# Side-chain changes in a minibinder for a Moorena TerB family protein

The target is a TerB family tellurite resistance protein from Moorena.

Target sequence: MNTNKTLLAFLLALSDLDTPLSKAENKMLAEIGDQLDAQPLAWERYTKPKLLEMIAANPKLNQRYQSYYKQLDTTVDIPPDYIPTEAEIQPVNTPSRTSIMRGHKPKSSPTSYDQQINNIVIVVSRTEQPEAAVKQLPLEKLKQFLGTSKK

Starting binder, the first reference: SDEDRKANELFRFSWKLYKEFKASKRTKKLAKKYIRMIRKKFKELGVSEKDELFIEGRNTILKALARQ

Predicted starting complex, target first:
């Protein structure tokens, strides 16, 4: 499976945080999300280094990120059901507006997990409390899978 | 590499104009101006308008125009 380990490890690490992100971290994450949406081709050269800098500057986030990244790096396959679907992220996206996109196929699987992972990060980055928003996503099965998955 | 340097410069330039356009009144006239500026930058660096980086930069401006 061709999975963006950096973004997925970041989401998992963010979901483990006990403390809110700072205002500076929220602003940086919002910009990263906007850039993922606006310039997906800039990921490797431009956006990914910015995300890694933000993670490295937060010791608790970095510790969880590195742990999850290592687990993901040693995992052979992730079952498709463990990645939140587009329908599952809709409540996080717009709680006070249209919460579910009408006239589209919210249940259809993406053709690539990387595309869906990008979409999740973009949605979470746009919330006022990304660390709280990510906890609303069904990530516990994935965390348990990674914790019991072995070499 | 020289190609990596050009790509990074183009990403930064297009990103700057996108943010300025997004913060503006987002008129069609302004969008055309910013797309021309992106096109000029690509030409200065010797990168074709058919390159996916240019198409992305133009489409990003057009999407921001439509979302206002």
């Amino acid at each position: 499976m061709n999975t963006n380990k950096t973004l997925l490890a970041f989401l998992l690490a963010l979901s483990d945080l006990d403390t809110p992100l700072s205002k500076a971290e929220n602003k940086m994450l919002a910009e990263i999300g906007d850039q993922l949406d606006a310039q997906p081709l800039a990921w490797e050269r431009y956006t990914k280094p910015k995300l890694l800098e933000m993670i490295a500057a937060n010791p608790k986030l970095n510790q969880r990120y590195q742990s999850y990244y290592k687990q993901l790096d040693t995992t052979v396959d992730i079952p498709p059901d463990y990645i939140p679907t587009e329908a599952e992220i809709q409540p996080v996206n717009t709680p006070s507006r249209t919460s579910i996109m009408r006239g589209h196929k919210p249940k259809s699987s993406p053709t690539s997990y990387d595309q869906q992972i990008n979409n999740i990060v973009i949605v979470v980055s746009r919330t006022e409390q990304p660390e709280a928003a990510v906890k609303q996503l069904p990530l516990e099965k994935l965390k348990q899978f990674l914790g019991t998955s072995k070499k | 590499s020289d190609e990596d340097r050009k790509a990074n410069e183009l990403f930064r330039f297009s990103w700057k104009l996108y943010k300025e356009f997004k913060a503006s009144k987002r008129t069609k006239k302004l969008a055309k101006k910013y797309i021309r500026m992106i096109r000029k930058k690509f030409k200065e660096l010797g990168v074709s308008e058919k390159d996916e980086l240019f198409i992305e930069g133009r489409n990003t401006i057009l999407k921001a125009l439509a979302r206002q």

All structures and effects on binding described here are computed predictions, untested by experiment.

## 1. Mutant N8D

What happens to binding in the N8D mutant?

It is predicted to go up. Asn8, in the binder's first helix, only rests against target Arg45. Aspartate keeps that contact, adds a salt bridge to the arginine, and both touches and hydrogen-bonds to target Tyr46, although binder Ala7 loses touch with Arg45. The gain probably comes from placing a negative charge beside a positive one with almost no change in size. N8D becomes the reference.

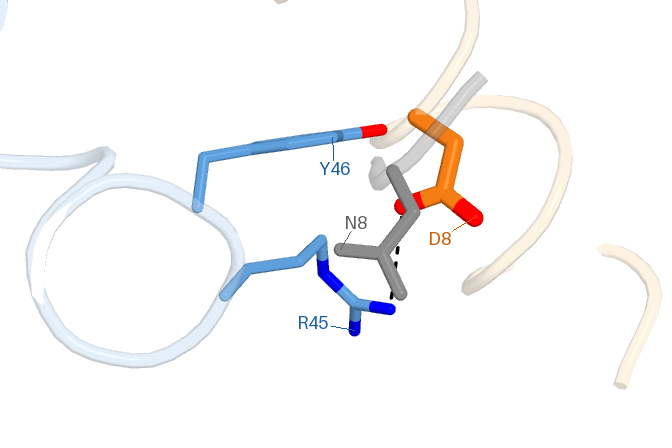
N8D beside target Arg45 and Tyr46, with the old side chain in gray, the new one in orange and target residues in blue. Each close-up shows one of several predicted models, with close polar atoms joined by dashes; some don't hold up in repeat predictions, and the text doesn't count them.

## 2. Mutant E56N

Is E56N an upgrade over the reference for binding?

No, it is a predicted downgrade. Glu56, in the binder's third helix, lies along target Gln39, Pro40 and Leu41 and hydrogen-bonds to the Leu41 backbone. Asparagine retains only the Pro40 contact. It is neutral and one carbon shorter, and may simply fail to reach the backbone. The reference keeps Glu56.

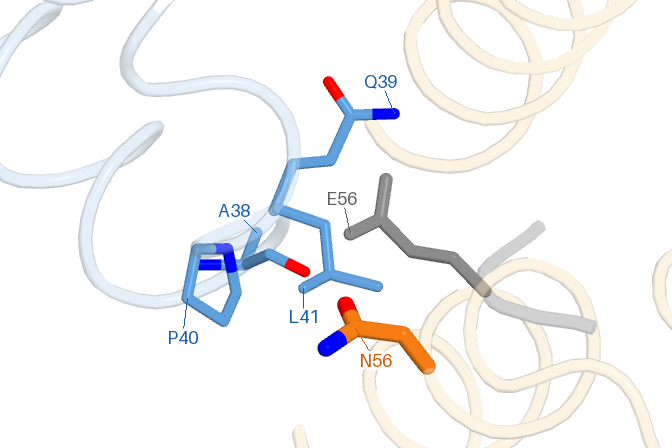
E56N with target Ala38, Gln39, Pro40 and Leu41.

## 3. Mutant L53Y

Against the reference, is L53Y better, worse or a tie?

A tie, by prediction. Leu53 in the binder's third helix sits against target Leu41, and tyrosine does the same. The ring seems to supply a comparable nonpolar surface, while its hydroxyl finds no partner on the target. The change is not carried forward.

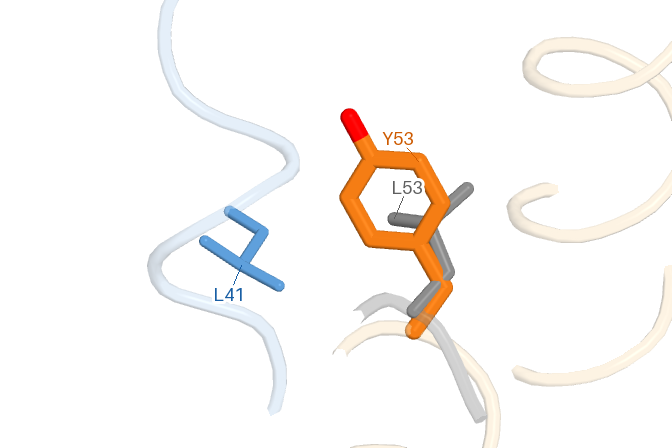
L53Y next to target Leu41.

## 4. Mutant E56D

How does E56D affect the bound state?

The modelled bound state is destabilised. Aspartate still touches target Leu41, but gives up the hydrogen bond that binder Glu56 makes to that residue's backbone, along with the contacts to target Gln39 and Pro40. Since the charge is preserved, the result suggests that glutamate's extra length matters. The reference stands.

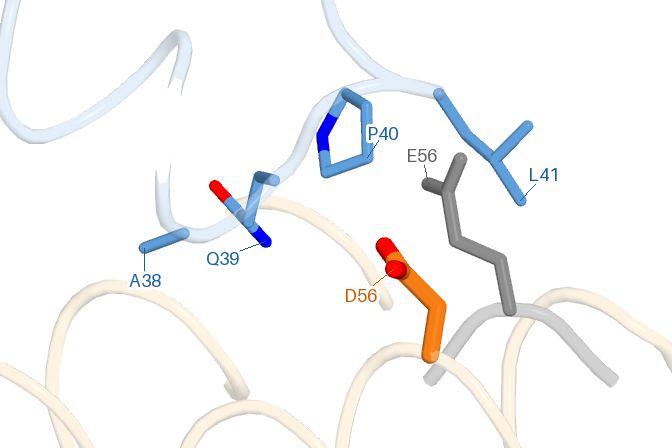
E56D alongside target Ala38 through Leu41.

## 5. Mutant E56I with K63Y

If I order the mutant with E56I and K63Y, should I expect better or worse binding than the reference?

Far worse, according to the prediction, which yields no reliable bound arrangement. Isoleucine's side chain cannot reproduce the hydrogen bond from binder Glu56 to the backbone of target Leu41. Binder Lys63, further along the third helix, has no consistent target contact in this reference. That makes E56I the likelier culprit, but the pair does not separate the two effects. Neither change is kept.

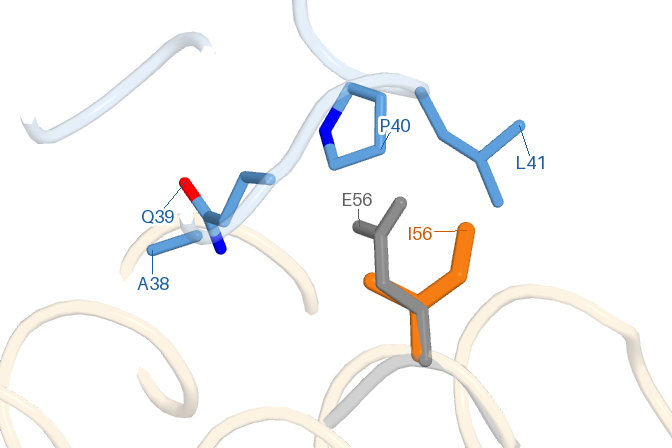
E56I, overlaid on the reference pose, near target Ala38 through Leu41.

## 6. Mutant E56Y

What happens to binding with E56Y?

It is expected to fall sharply, and the binder can no longer be placed on the target with confidence. Tyrosine can form hydrogen bonds, but its hydroxyl sits at the end of a bulky, rigid ring. That shape probably cannot follow binder Glu56 past target Gln39 and Pro40 to the Leu41 backbone. Glutamate stays.

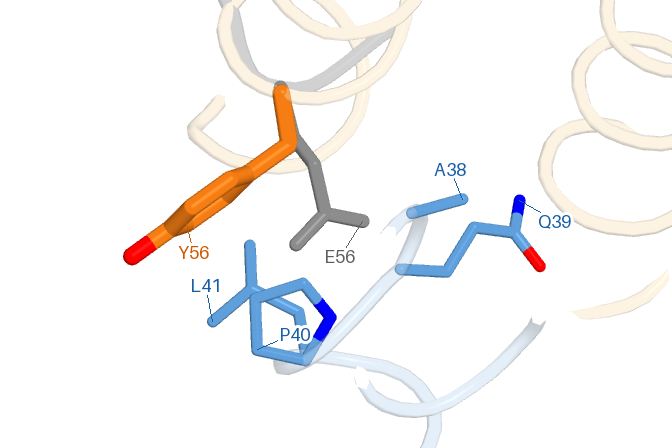
E56Y, superimposed on the reference pose, with target Ala38 through Leu41.

## 7. Mutant E56L

Does E56L upgrade the reference?

No, the computed result is a large downgrade, with no dependable model of the complex. Leucine is close to glutamate in size and could in principle suit target Pro40 and Leu41, but its side chain cannot bond to the target backbone as binder Glu56 does. Together, the mutants at this position suggest a need for both reach and a well-placed polar tip. The reference is unchanged.

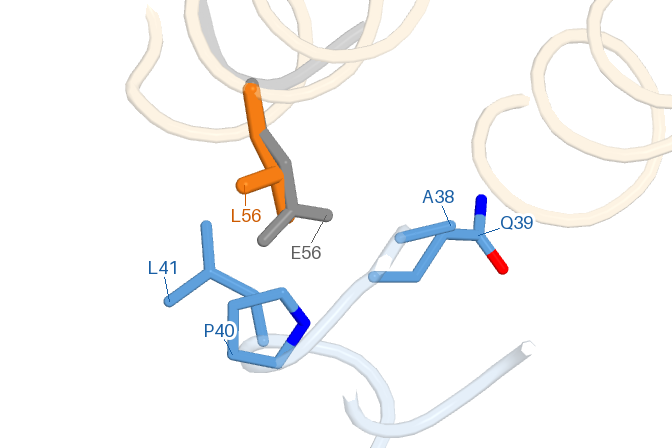
E56L, set onto the reference pose, beside target Ala38 through Leu41.

## 8. Mutant F11L

Which describes F11L relative to the reference: better, worse or tie?

Better, in the prediction. Phe11 in the binder's first helix contacts target Leu41, Ala42 and Tyr46, and its backbone hydrogen-bonds to target Gln39. Leucine keeps that bond and the Ala42 and Tyr46 contacts, trading Leu41 for packing against target Gln39 and Arg45. Binder Trp15 meanwhile loses its contact with Gln39. A smaller, more flexible hydrophobic side chain may settle more easily into this patch. F11L joins N8D in the reference.

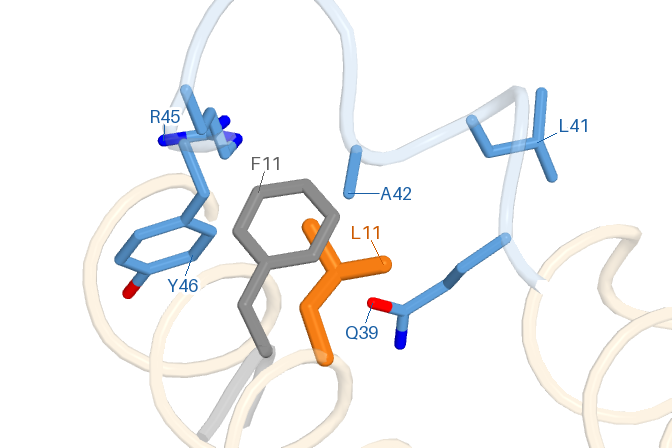
F11L among target Gln39, Leu41, Ala42, Arg45 and Tyr46.

## 9. Mutant D4E with S14N

What is the impact of D4E and S14N together on the bound state?

It is predicted to be stabilised. Both changes lie in the binder's first helix. Asp4 packs and forms a salt bridge with target Arg45, whereas Glu4 has no lasting target contact. Position 14 only grazes target Gln39, as either serine or asparagine, and binder Asp8 loses a backbone hydrogen bond to target Tyr46. These contacts do not explain the gain, and neither change can be credited alone. Both enter the reference.

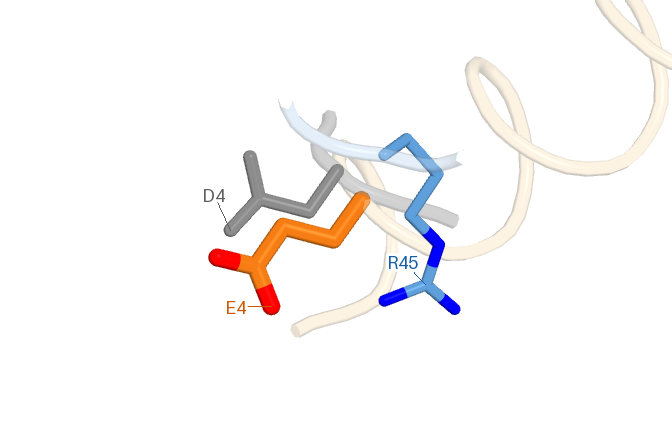
D4E near target Arg45.

## 10. Mutant L11Q with E56N

Suppose I order L11Q combined with E56N: would it bind better or worse than the reference?

Much worse: predicted binding drops steeply, and no trustworthy pose emerges. In the reference, binder Leu11 nestles among target Gln39, Leu41, Ala42 and Tyr46, while binder Glu56 bonds to the Leu41 backbone. E56N is already unfavourable alone in an earlier reference, and a polar glutamine in leucine's place plausibly adds to the damage. Neither change is adopted.

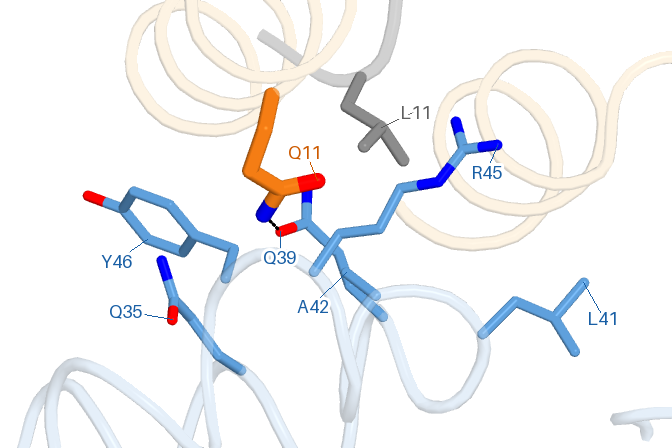
L11Q with target Gln35, Gln39, Leu41, Ala42, Arg45 and Tyr46.

## 11. Mutant W15H

Which way does binding move in the W15H mutant?

It is predicted to go down a long way. Trp15, in the binder's first helix, spreads across target Glu31, Asp34 and Gln35. Histidine leaves these to touch and hydrogen-bond to target Gln39. Binder Leu11 also stops packing against Gln39, and binder Lys63 loses its hydrogen bond to the backbone of target Asp37. The new bond apparently cannot make up for tryptophan's broad coverage of the target helix. Trp15 stays.

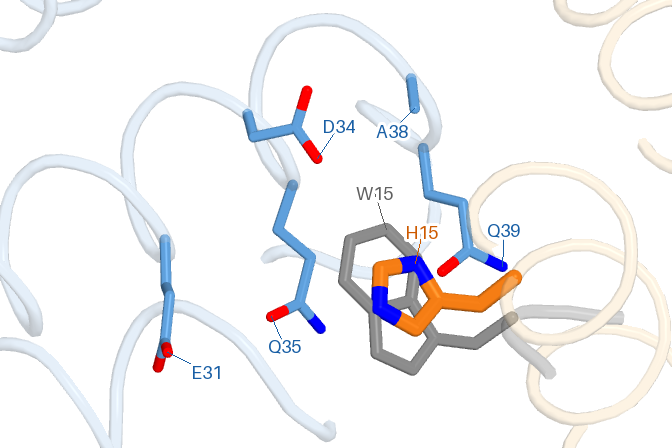
W15H facing target Glu31, Asp34, Gln35, Ala38 and Gln39.

## 12. Mutant L53I

Is L53I a step up from the reference?

No, it is modelled as a sideways move. Isoleucine branches closer to the backbone than binder Leu53 and only brushes target Leu41. Elsewhere, binder Asp8 regains its backbone hydrogen bond to target Tyr46. Either these effects offset each other or close packing at position 53 matters little. The reference retains leucine.

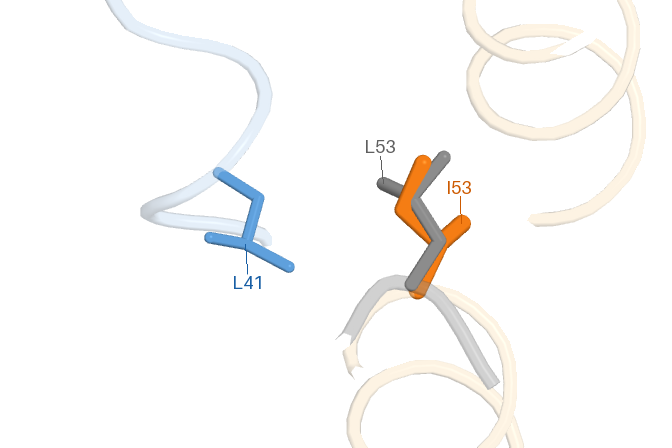
L53I beside target Leu41.

## 13. Mutant Y18I

Would you call Y18I better than the reference, worse or a tie?

Worse, by a wide predicted margin. Tyr18 in the binder's first helix lies against target Asp34 and Ala38 and hydrogen-bonds to Asp34. Isoleucine makes no stable contact with the target, and the salt bridge from binder Lys22 to Asp34 disappears too. A short, nonpolar side chain seems unable either to span the gap or to satisfy the aspartate. The change is dropped.

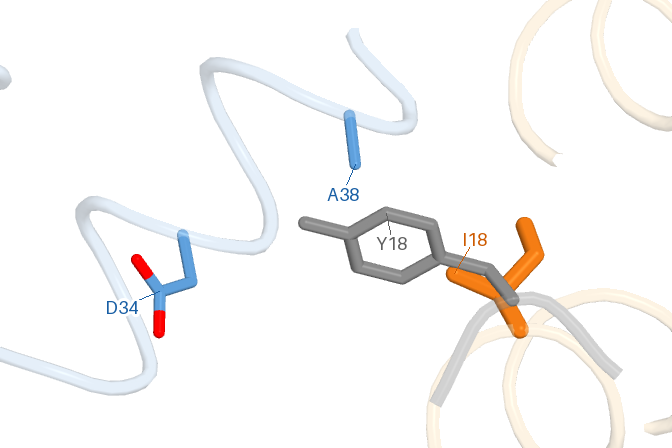
Y18I with target Asp34 and Ala38.

## 14. Mutant L53M

How would you characterise the effect of L53M on the bound state?

Its computed stability is essentially unaltered. Methionine leans on target Leu41 as binder Leu53 does, while binder Leu11 loses contact with target Ala42. With tyrosine, isoleucine and methionine all roughly matching leucine, this position appears to accept nonpolar surfaces of varied shape. The reference stays as it is.

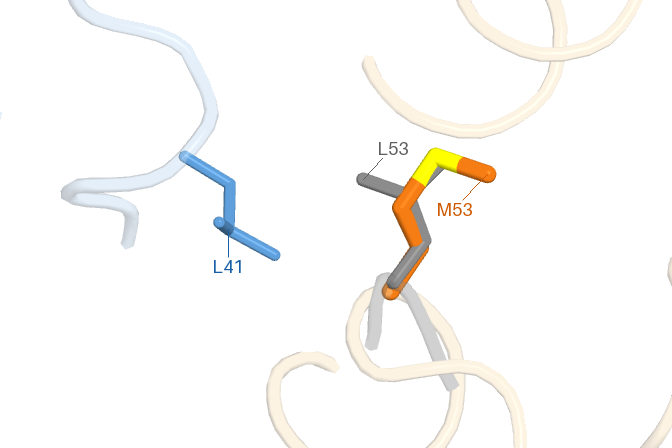
L53M and target Leu41.

## 15. Mutant Y18F with R67Y

Before I order Y18F with R67Y, is it likely to bind better or worse than the reference?

Worse; binding is expected to drop. Without the hydroxyl of binder Tyr18, phenylalanine still meets target Ala38 but neither bonds to nor touches target Asp34. In the binder's third helix, Arg67 forms a salt bridge with target Asp37 while sitting near the like charge of target Arg126. Tyr67 instead contacts target Ile100, Gly103 and His104, and binder Lys63 loses its bond to the Asp37 backbone.

The lost polar links to the aspartates may outweigh the new packing and any relief of repulsion, though each change's share is unknown. Neither is retained.

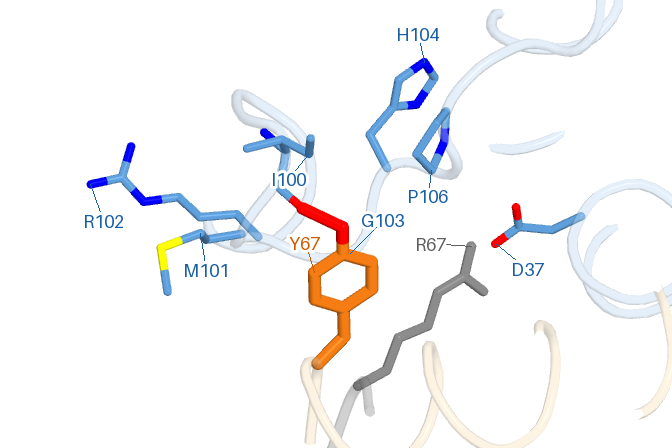
R67Y with target Asp37, Ile100 through His104, and Pro106.

## 16. Mutant K19Y with T60Y

What becomes of binding when K19Y is paired with T60Y?

It is predicted to fall heavily, leaving the binder's placement uncertain. Lys19 in the binder's first helix only skims target Glu31. Thr60 in its third helix fits against target Ala38 and hydrogen-bonds to that residue's backbone. A large ring could crowd so close an approach, but T60Y is not tested alone and K19Y may contribute. The reference takes neither.

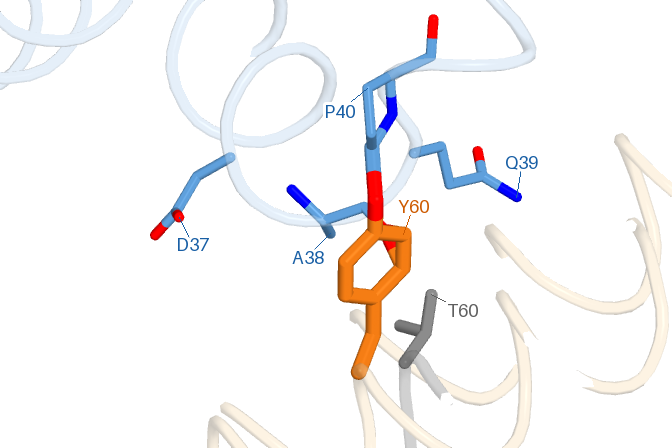
T60Y near target Asp37, Ala38, Gln39 and Pro40.

## 17. Mutant E52R

Does E52R count as an upgrade for binding?

No, the prediction puts it about level with the reference. Glu52 in the binder's third helix rests on target Leu41, and so does arginine. Reversing the charge probably matters little because the contact can use the hydrocarbon stretch that both side chains have. Glu52 remains.

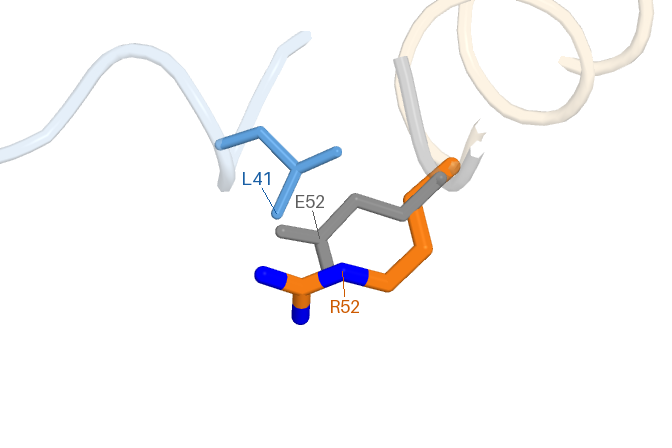
E52R next to target Leu41.

## 18. Mutant K63R

How does K63R rate against the reference: better, worse or tied?

Tied, as modelled. Binder Lys63 makes a salt bridge with target Asp37 and a hydrogen bond to its backbone, whereas arginine has only glancing contact with target Asp37 and Ala38. The contacts do not explain why this costs so little, though keeping a positive charge near the aspartate may be enough. Lys63 is kept.

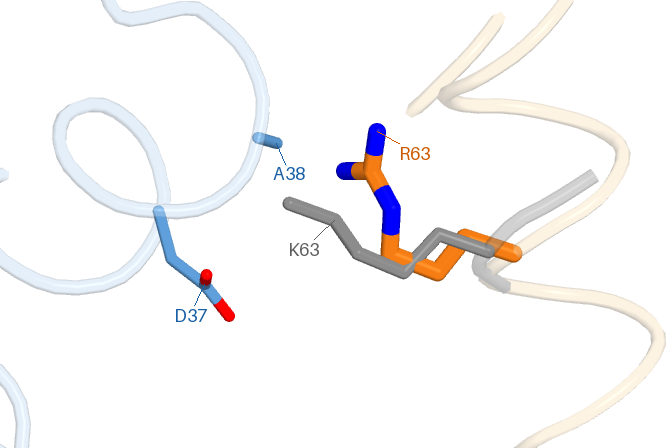
K63R alongside target Asp37 and Ala38.

## 19. Mutant E52L

What does E52L do to the bound state?

It leaves the predicted stability about the same. Although leucine is hydrophobic, it touches target Leu41 more lightly than binder Glu52 does. Acidic, basic and nonpolar residues all fare alike here, which suggests that this side chain contributes little. The change is not carried forward.

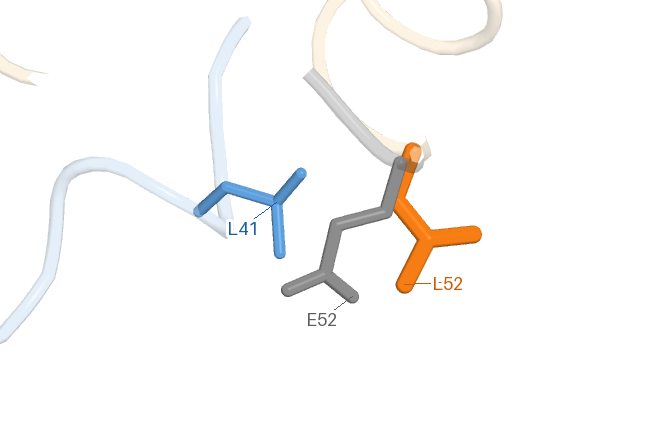
E52L beside target Leu41.

## Which design ranks highest, and what does this target want?

The best design is mutant 9, which carries D4E, N8D, F11L and S14N and is predicted to bind far better than the start.

Its sequence: SDEERKADELLRFNWKLYKEFKASKRTKKLAKKYIRMIRKKFKELGVSEKDELFIEGRNTILKALARQ

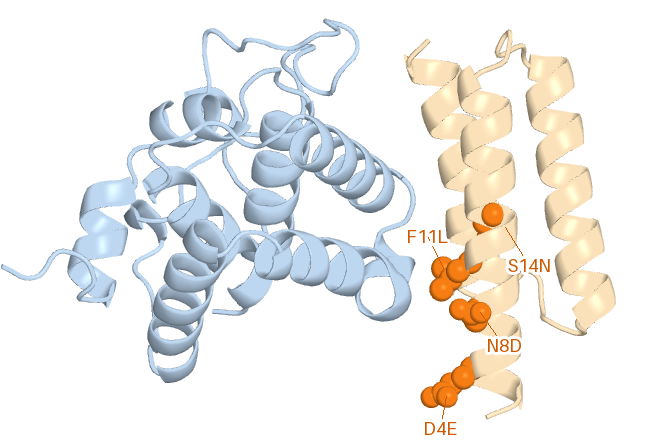
The whole final complex, with the target in pale blue, the binder in pale orange and the side chains changed by D4E, N8D, F11L and S14N as orange spheres.

The predictions favour a binder whose first and third helices cover the target from Glu31 to Tyr46. On the first helix, they favour aspartate at position 8, paired with target Arg45 and Tyr46, and leucine over phenylalanine at 11. Position 15 prefers tryptophan's broad ring against the target helix, and position 18 a tyrosine that engages target Asp34 together with binder Lys22. Binder Glu4 and Asn14 are favoured as a pair, for reasons the contacts leave open.

On the third helix, the clearest preference is glutamate at 56, reaching the backbone of target Leu41. Shorter polar replacements lower predicted binding, and leucine or tyrosine lowers it much further. The modelled interface also uses a small hydrogen-bonding residue, binder Thr60, at target Ala38, and positive side chains at binder positions 63 and 67 near target Asp37, although 60 and 67 are changed only in double mutants. Binder positions 52 and 53 tolerate every replacement tried, without clear gain.

The predictions argue against replacing the binder's Glu56, shrinking its Trp15 or Tyr18 and, less certainly, crowding position 60 or trading polar links to target Asp34 and Asp37 for aromatic packing.